Mutating a nanobody against a Bacillus cereus group protein

The target was the group-specific protein from the Bacillus cereus group: MEIEALIVQPKEDVLICNLPCTLEVFEGVLGGNVSLMDLPYGYVLICKENKGKQINKVILKRNIEDTFIVVKKDGETGSVMGVKEEKDLLVDIFSKEHIVEEDFDVLVNVLC

The starting binder was this nanobody, numbered sequentially rather than by an antibody scheme: EVQLVESGGGLVQAGGSLRLSCVASGINSNVDFMAWYRQPPGNERDWVATIIGPSIQYADSVKGRFTVSRDNAKNTLYLQMNSLEPEDTATYYCWDFVKDIWGQGTLVTVSS

Here is the predicted structure of the unmutated complex.
């Protein structure tokens, strides 16, 4: 099963990419074990578990280093799922260098 | 269907260089979203590099010695390996992580 996910690389445009929805693929793309960080509105940031080498973004007052993946989590099951029609809004959010909780508020009209 | 074929492996002395190729073929094939992995004899696969569009990330163990490039006209991904060490001995694989397709691998042996 494939999902649409955001791939956010240091100093590069945000990409939307179809990925097989498995831990093995996420670990394979990122080159190691991964950690998850919850984001507003049920989104999840997937990044490499160990501290990175290059600052990428500051998100919710945390330094996020190296490439990370953004997906959505199903509120009922907790399963990872793809981003949907709101993906262009997500690209705009994650194109900023500093992302605060209020930046996600643009999603209210699409998600509700 | 898409196929990946690695080539360019062989026997080389420590300090030497090799260039590996990964040729992608098939309808809608490309080399935009790829990774290089290697599997040393009797060991697990190790991450070498991830290619996401214009951006390339390298494992610490190869940074500065290995360089990824590509020729989109030939649908070919390259791995230039310099200053080779015996620890670089492995079967090298390219991986299209969007299509979840692996090549067959090409063996690199670095002798002392």
């Amino acid at each position: 099963m494939e999902i649409e996910a955001l791939i956010v690389q240091p100093k590069e445009d945000v990409l939307i990419c179809n990925l097989p929805c498995t831990l093995e693929v996420f670990e394979g793309v990122l080159g190691g074990n991964v950690s998850l960080m919850d984001l507003p509105y049920g989104y999840v940031l997937i990044c490499k578990e160990n501290k990175g080498k290059q600052i990428n973004k500051v998100i919710l007052k945390r330094n996020i280093e190296d490439t990370f993946i953004v997906v959505k989590k199903d509120g009922e099951t907790g399963s990872v799922m793809g981003v949907k029609e709101e993906k262009d809004l997500l690209v705009d959010i994650f194109s900023k260098e500093h992302i605060v909780e209020e930046d996600f508020d643009v999603l209210v009209n699409v998600l509700c | 269907e898409v196929q990946l074929v690695e080539s360019g492996g062989g026997l080389v002395q420590a300090g030497g260089s090799l260039r590996l190729s990964c040729v992608a073929s098939g309808i809608n094939s490309n080399v935009d979203f790829m990774a290089w992995y290697r599997q040393p004899p009797g060991n697990e696969r190790d991450w070498v590099a991830t290619i996401i569009g214009p951006s390339i990330q390298y494992a610490d163990s190869v940074k500065g010695r290995f360089t990824v490039s590509r020729d989109n006209a030939k649908n070919t991904l390259y791995l230039q390996m310099n200053s080779l060490e015996p620890e670089d001995t492995a079967t090298y694989y390219c991986w299209d992580f969007v299509k979840d397709i692996w090549g067959q691998g090409t063996l690199v042996t670095v002798s002392s």

The site combined a target helix carrying Val25, Gly28 and Val29 with strand residues Ile7, Cys17 and Leu19 and loop residues Gln9 and Glu12. The nanobody met the helix with Tyr37, Thr50 and Trp95, the strands with Phe33, Ile52 and Phe97, and the loop with CDR2. Every structure and binding effect here was computed, and none was measured. Each mutant was made from the best design so far, the parent sequence, and compared with it.

We begin with asparagine in place of Pro54 and valine in place of Phe97, which greatly weakened predicted binding. Phe97 had rested against the target's Leu19 and Val29, while Pro54 only grazed its Glu12. The mutant could not be placed reliably, so lost hydrophobic contact is only a possible cause.

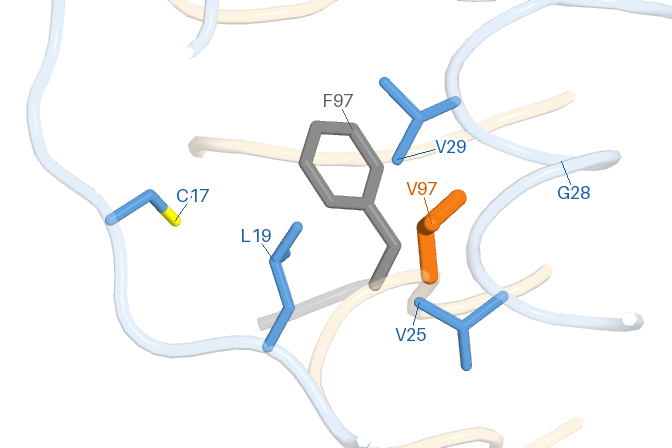
Valine in place of Phe97 near target Leu19 and Val29, with the old side chain gray, the new one orange and target residues blue. Here and below, any dashes link polar atoms that lie close in one sampled model; only those that persist from model to model count as bonds in the text.

The mutant with isoleucine in place of Phe33 and leucine in place of Gly53 was predicted to bind more tightly, and became the parent sequence. Phe33 had packed against target Cys17, whereas Ile33 just brushed target Leu15 and Cys17, and Leu53 added a faint touch on target Gln9. The binder's Thr50 moved its hydrogen bond from the backbone of target Val29 to that of Gly28. Its Pro54 and Trp95 gained packing, while Tyr37 and Ser55 lost hydrogen bonds. The benefit may have come from this wider resettling.

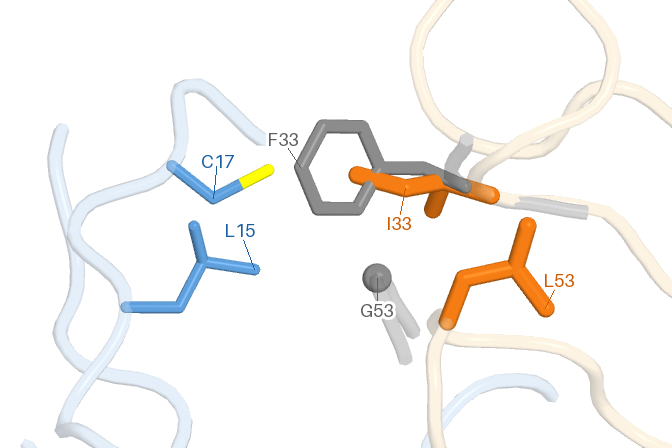
Isoleucine in place of Phe33 and leucine in place of Gly53, with target Leu15 and Cys17.

With serine in place of Thr50 and glutamine in place of Asp100, computed affinity fell sharply. Besides its hydrogen bond, Thr50 had packed against target Val29, while Asp100 hardly reached target Pro20. Serine lacks threonine's methyl group, which may have mattered, but no dependable complex emerged to show it.

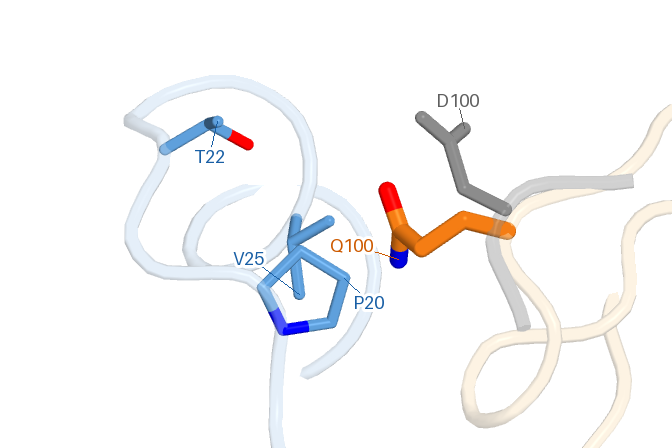
Glutamine in place of Asp100, overlaid on the parent's pose near target Pro20 and Val25.

Valine in place of Ile52 and tyrosine in place of Phe97 made a far weaker predicted binder, with no settled position. Ile52 had lain against target Ile7 and Gln9, and Phe97 among target Leu19, Val25 and Val29. Shortening one side chain and adding a hydroxyl to the other perhaps spoiled this largely nonpolar fit.

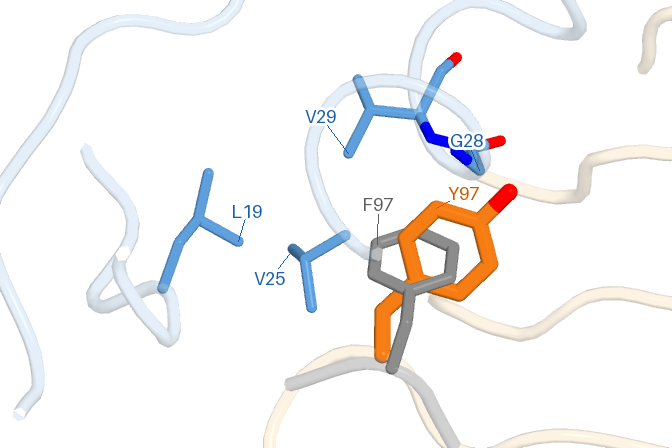
Tyrosine in place of Phe97, overlaid on the parent's pose near target Leu19, Val25 and Val29.

Threonine in place of Ile56, lysine in place of Gln57 and isoleucine in place of Phe97 strengthened predicted binding, and all were carried forward. Gln57 had hydrogen bonded to the backbone of target Val29. Lys57 instead leaned on target Leu30 and formed a salt bridge with target Asp66, despite the target's nearby Lys48. Binder position 56 made no lasting contact either way, Ile97 kept only target Val25, and Ile52 left target Ile7. The new charge pair plausibly outweighed the lost packing, though no mutant isolated it.

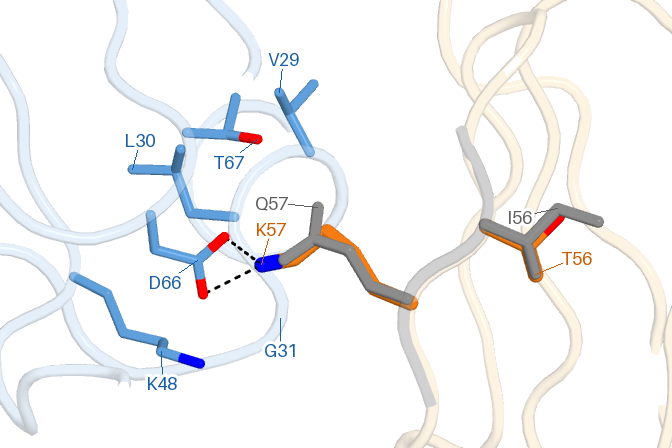
Lysine in place of Gln57 and threonine in place of Ile56, with target Leu30, Lys48 and Asp66.

The mutant with isoleucine in place of Thr50, phenylalanine in place of Pro54 and leucine in place of Ile97 was expected to bind far less tightly. It docked differently: Ile50 met target Pro20, Leu97 met target Asn18, and Phe54 lost proline's contact with target Glu12. Isoleucine has no hydroxyl to bond to the helix, which may have encouraged the move.

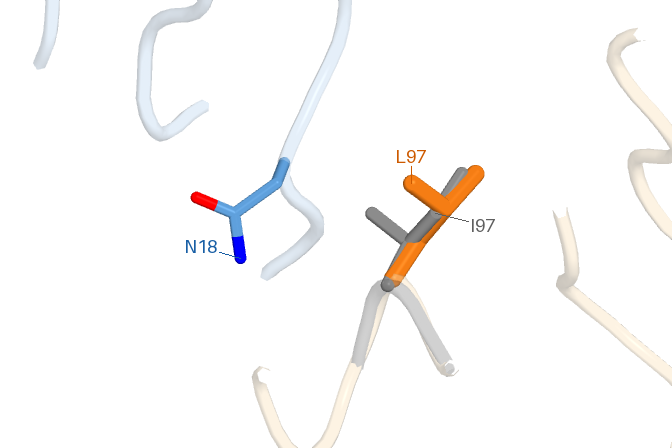
Leucine in place of Ile97 near target Asn18, with the parent overlaid on the mutant's pose.

With lysine in place of Thr50 and leucine in place of Ile52, modelled affinity dropped steeply and the docking became uncertain. Both original residues had touched target Val29, and the backbone of Ile52 had bonded to target Gln9. A long charged chain and a differently branched one may have fitted this surface poorly.

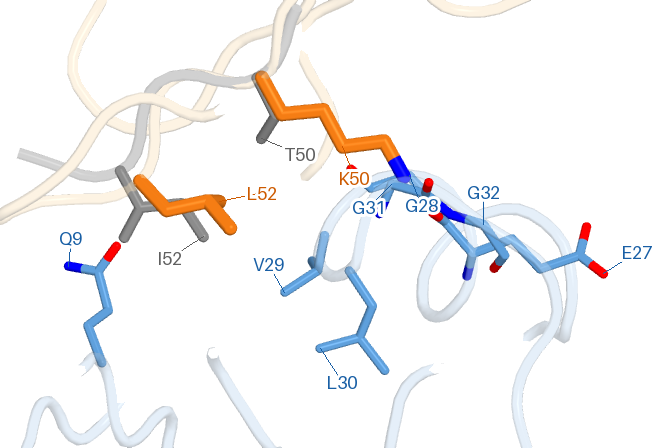
Leucine in place of Ile52 and lysine in place of Thr50, overlaid on the parent's pose near target Gln9, Gly28 and Val29.

Lysine in place of Ile97 and asparagine in place of Asp100 gave a much weaker predicted binder, without a credible complex. Asp100 had sat near the like charge of target Glu24, but any relief from neutralizing it was perhaps outweighed by putting a charge where Ile97 had met the target's nonpolar Val25.

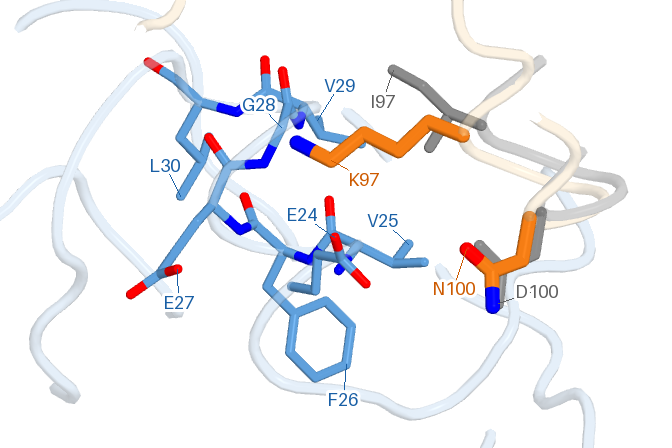
Lysine in place of Ile97 and asparagine in place of Asp100, overlaid on the parent's pose near target Glu24 and Val25.

Asparagine in place of Thr50 and phenylalanine in place of Lys57 severely weakened computed binding. No trustworthy arrangement emerged, but phenylalanine could not keep the salt bridge to target Asp66, and asparagine may have failed to reproduce threonine's bond to target Gly28.

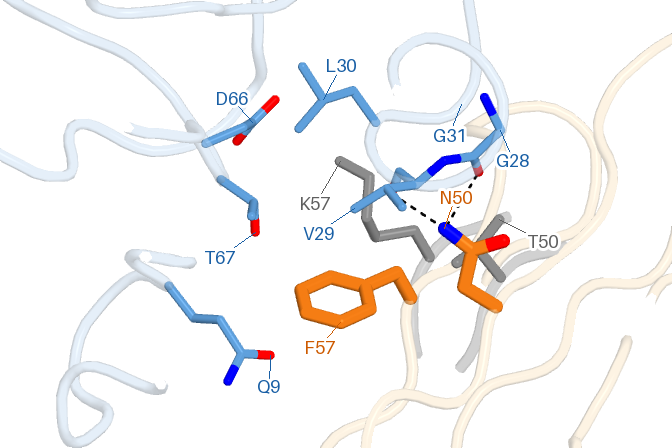
Phenylalanine in place of Lys57 and asparagine in place of Thr50, with target Gly28, Leu30 and Asp66.

The mutant with leucine in place of Ile52, histidine in place of Ser55 and tryptophan in place of Ile97 was predicted to bind much less tightly. Ser55 had hydrogen bonded to target Glu12, and the isoleucines had covered target Gln9, Val29 and Val25. Crowding is conceivable, but the placement was too uncertain to tell.

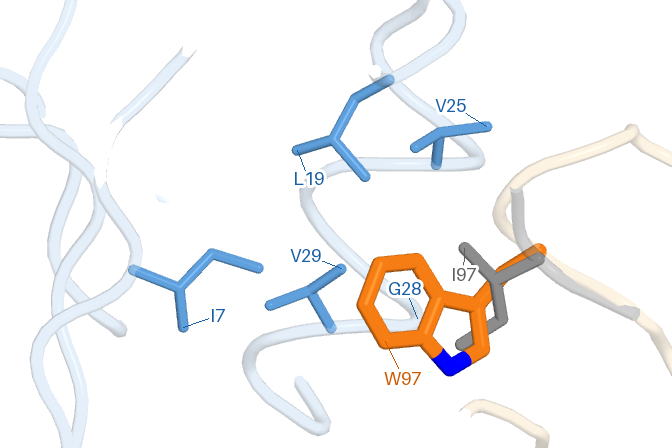
Tryptophan in place of Ile97, overlaid on the parent's pose near target Leu19, Val25 and Val29.

With leucine in place of each of Pro54, Trp95 and Ile97, expected affinity was greatly diminished. Leu54 lost target Glu12, Leu95 lost target Glu24 and Val25, and Leu97 shifted from target Val25 to Gly28 and Val29. Ile52 also lost its backbone bond to target Gln9, and new contacts from binder Ser55 and Asp100 did not compensate. Leucine probably could not replace tryptophan's broad face against the helix.

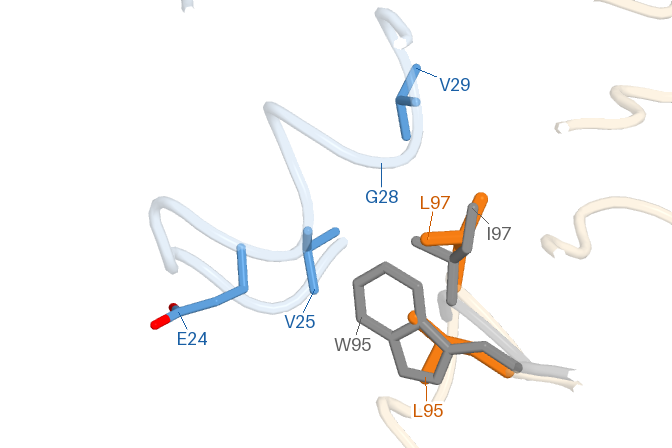
Leucine in place of both Ile97 and Trp95, with target Glu24, Val25, Gly28 and Val29.

Aspartate in place of Thr50, leucine in place of Ile97 and leucine in place of Val98 made a far weaker modelled binder, with no clear docking. Ile97 had rested on target Val25, and Val98 had only skimmed the target's strands. Charged aspartate cannot donate a hydrogen bond as threonine can, a likely handicap beside the backbone of target Gly28.

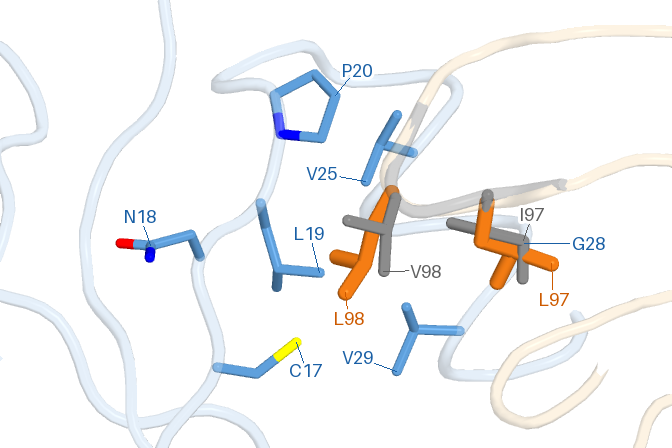
Leucine in place of both Val98 and Ile97, overlaid on the parent's pose near target Leu19, Pro20 and Val25.

Glycine in place of Ile33 and aspartate in place of Ile52 sharply weakened predicted binding and left the complex unresolved. Ile33 had made only light contact, so the likelier cost was putting a charge where Ile52 had packed against target Gln9 and Val29.

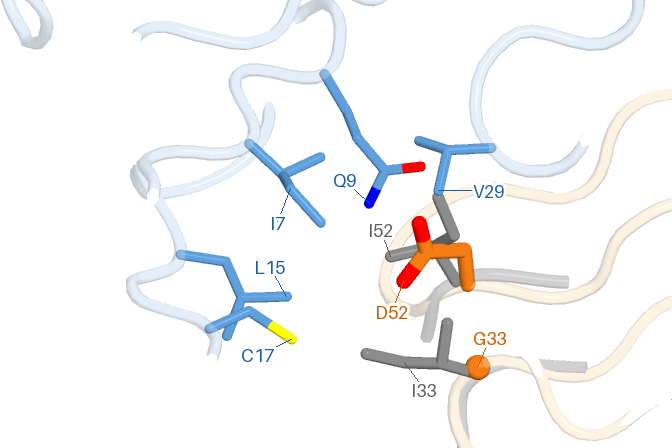
Aspartate in place of Ile52 and glycine in place of Ile33, overlaid on the parent's pose near target Gln9, Cys17 and Val29.

The mutant with phenylalanine in place of Ile52, valine in place of Ile97 and isoleucine in place of Val98 was computed to bind far less tightly, with no reliable placement. All three remained hydrophobic, suggesting that shape also mattered where the parent had met target Gln9, Val29 and Val25.

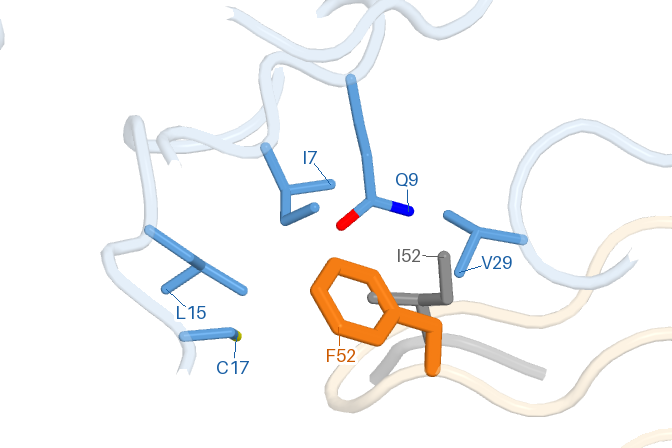
Phenylalanine in place of Ile52, with target Ile7, Gln9 and Val29.

With serine in place of Thr50, valine in place of Leu53 and glutamate in place of Pro54, predicted affinity declined. Ser50 kept the bond to target Gly28 but lost the packing on target Val29, and Val53, like leucine, made only glancing contact. Glu54 scarcely reached target Glu12, where proline had packed. The missing methyl and the like charges may both have contributed.

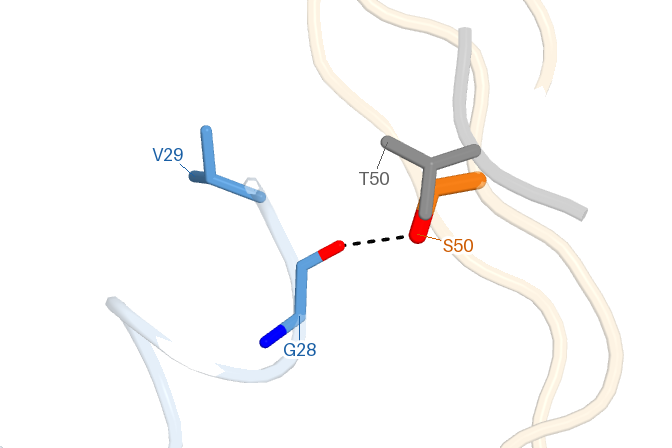
Serine in place of Thr50, with target Gly28 and Val29.

Glycine in place of Asn28 and arginine in place of Pro54 made a stronger predicted binder, which became the parent sequence. Arg54 exchanged proline's packing for a salt bridge with target Glu12, and neighbouring Leu53 settled onto target Leu15. Binder position 28 had no stable contact before or after, so the charge pairing seems the likelier cause.

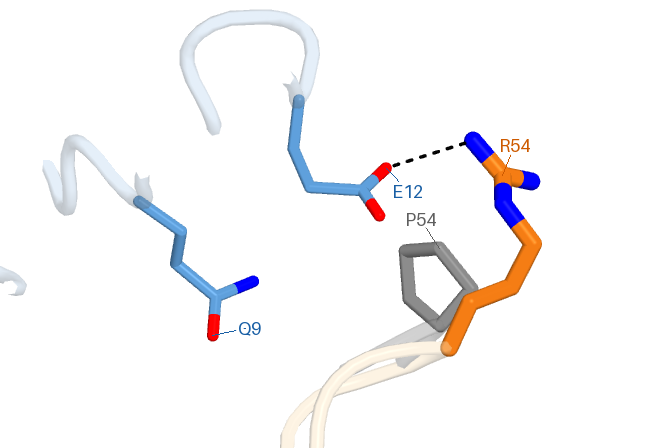
Arginine in place of Pro54, with target Gln9 and Glu12.

Valine in place of Ile33 and arginine in place of Thr50 weakened modelled binding. Val33 still grazed target Cys17, while Arg50 traded the bond to target Gly28 for bonds to target Thr67 and the Val29 backbone. However, binder Ile52 and Ser55 lost their hydrogen bonds to target Gln9 and Glu12, suggesting that accommodating arginine disturbed the rest of CDR2.

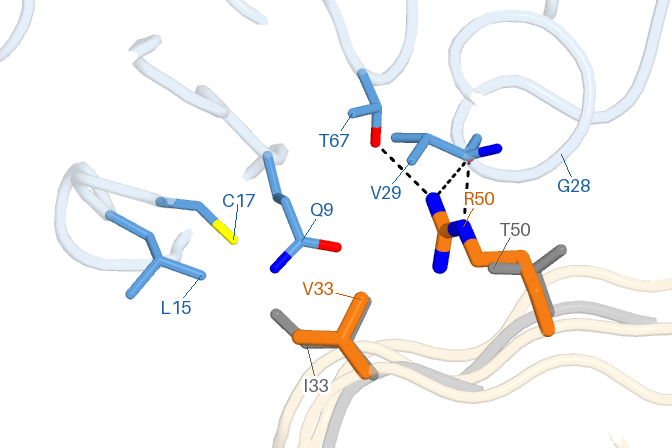
Arginine in place of Thr50 and valine in place of Ile33, with target Cys17, Val29 and Thr67.

The mutant with glycine in place of Ile52, tryptophan in place of Ser55 and valine in place of Ile97 was expected to bind much less tightly. Its position was undetermined, but it had shed side-chain bulk facing target Gln9, Val25 and Val29, along with the hydroxyl that bonded to target Glu12.

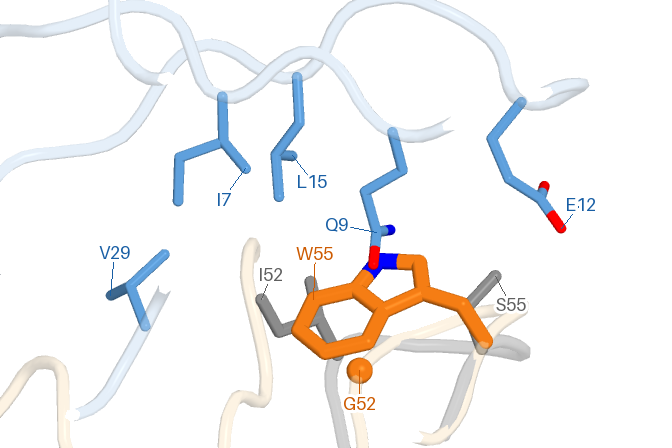
Tryptophan in place of Ser55 and glycine in place of Ile52, overlaid on the parent's pose near target Gln9, Glu12 and Val29.

With alanine in place of Ile33 and methionine in place of Ile52, computed affinity fell far below the parent's, and no convincing complex formed. Flexible methionine may have matched target Gln9 and Val29 less well than isoleucine, while alanine offered less surface toward target Leu15 and Cys17.

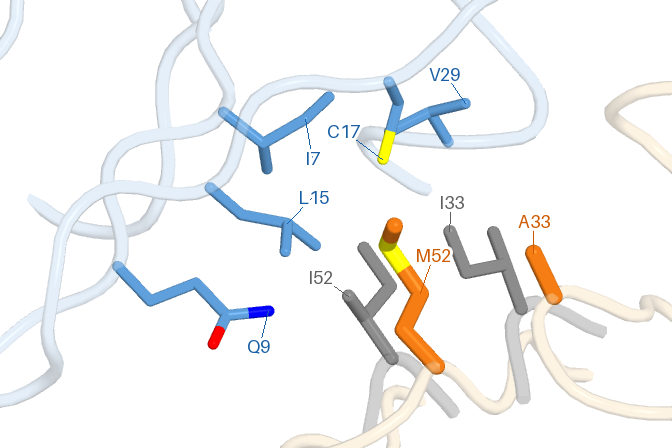
Methionine in place of Ile52 and alanine in place of Ile33, overlaid on the parent's pose near target Gln9, Leu15 and Val29.

The best design therefore carried Gly28, Ile33, Leu53, Arg54, Thr56, Lys57 and Ile97. It had a confidently modelled interface and was predicted to bind far better than the starting nanobody: EVQLVESGGGLVQAGGSLRLSCVASGIGSNVDIMAWYRQPPGNERDWVATIILRSTKYADSVKGRFTVSRDNAKNTLYLQMNSLEPEDTATYYCWDIVKDIWGQGTLVTVSS

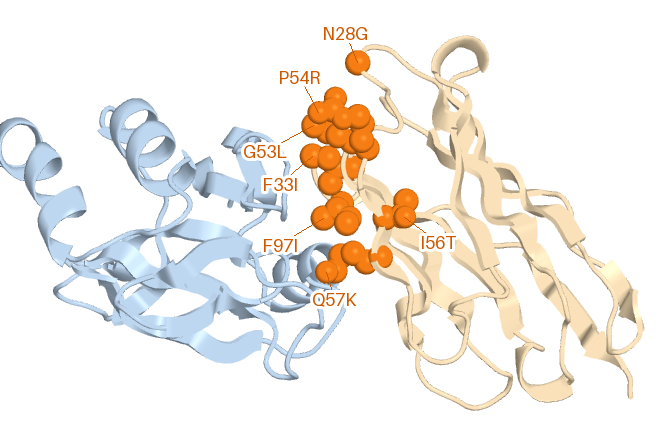
The final complex, with the target pale blue, the binder pale orange and side chains that differ from the start as orange spheres.

So what did this target want? The predictions favored a hydrophobic centre flanked by positive charges, with binder Arg54, Lys57 and Arg45 paired to target Glu12, Asp66 and Glu24. At the centre, Thr50 offered a hydroxyl to the backbone of target Gly28 and packing to Val29, while Ile52 spanned target Gln9 and Val29. The binder's Trp95 and Ile97 covered the helix, its Trp47 and Leu53 lay on target Gly31 and Leu15, and its small, polar Ser55 bonded to target Glu12.

The predictions disfavored every mutant that replaced binder Thr50 or Ile52, even conservatively, and every replacement tried at binder position 97 except isoleucine. They also went against mutants with a smaller residue at binder position 95, a bulky one at 55 or an acid at 54. Because mutations always came in groups, these preferences remain inferences, but together they favored preserving the exact shapes at the centre and matching the target's acidic residues around it.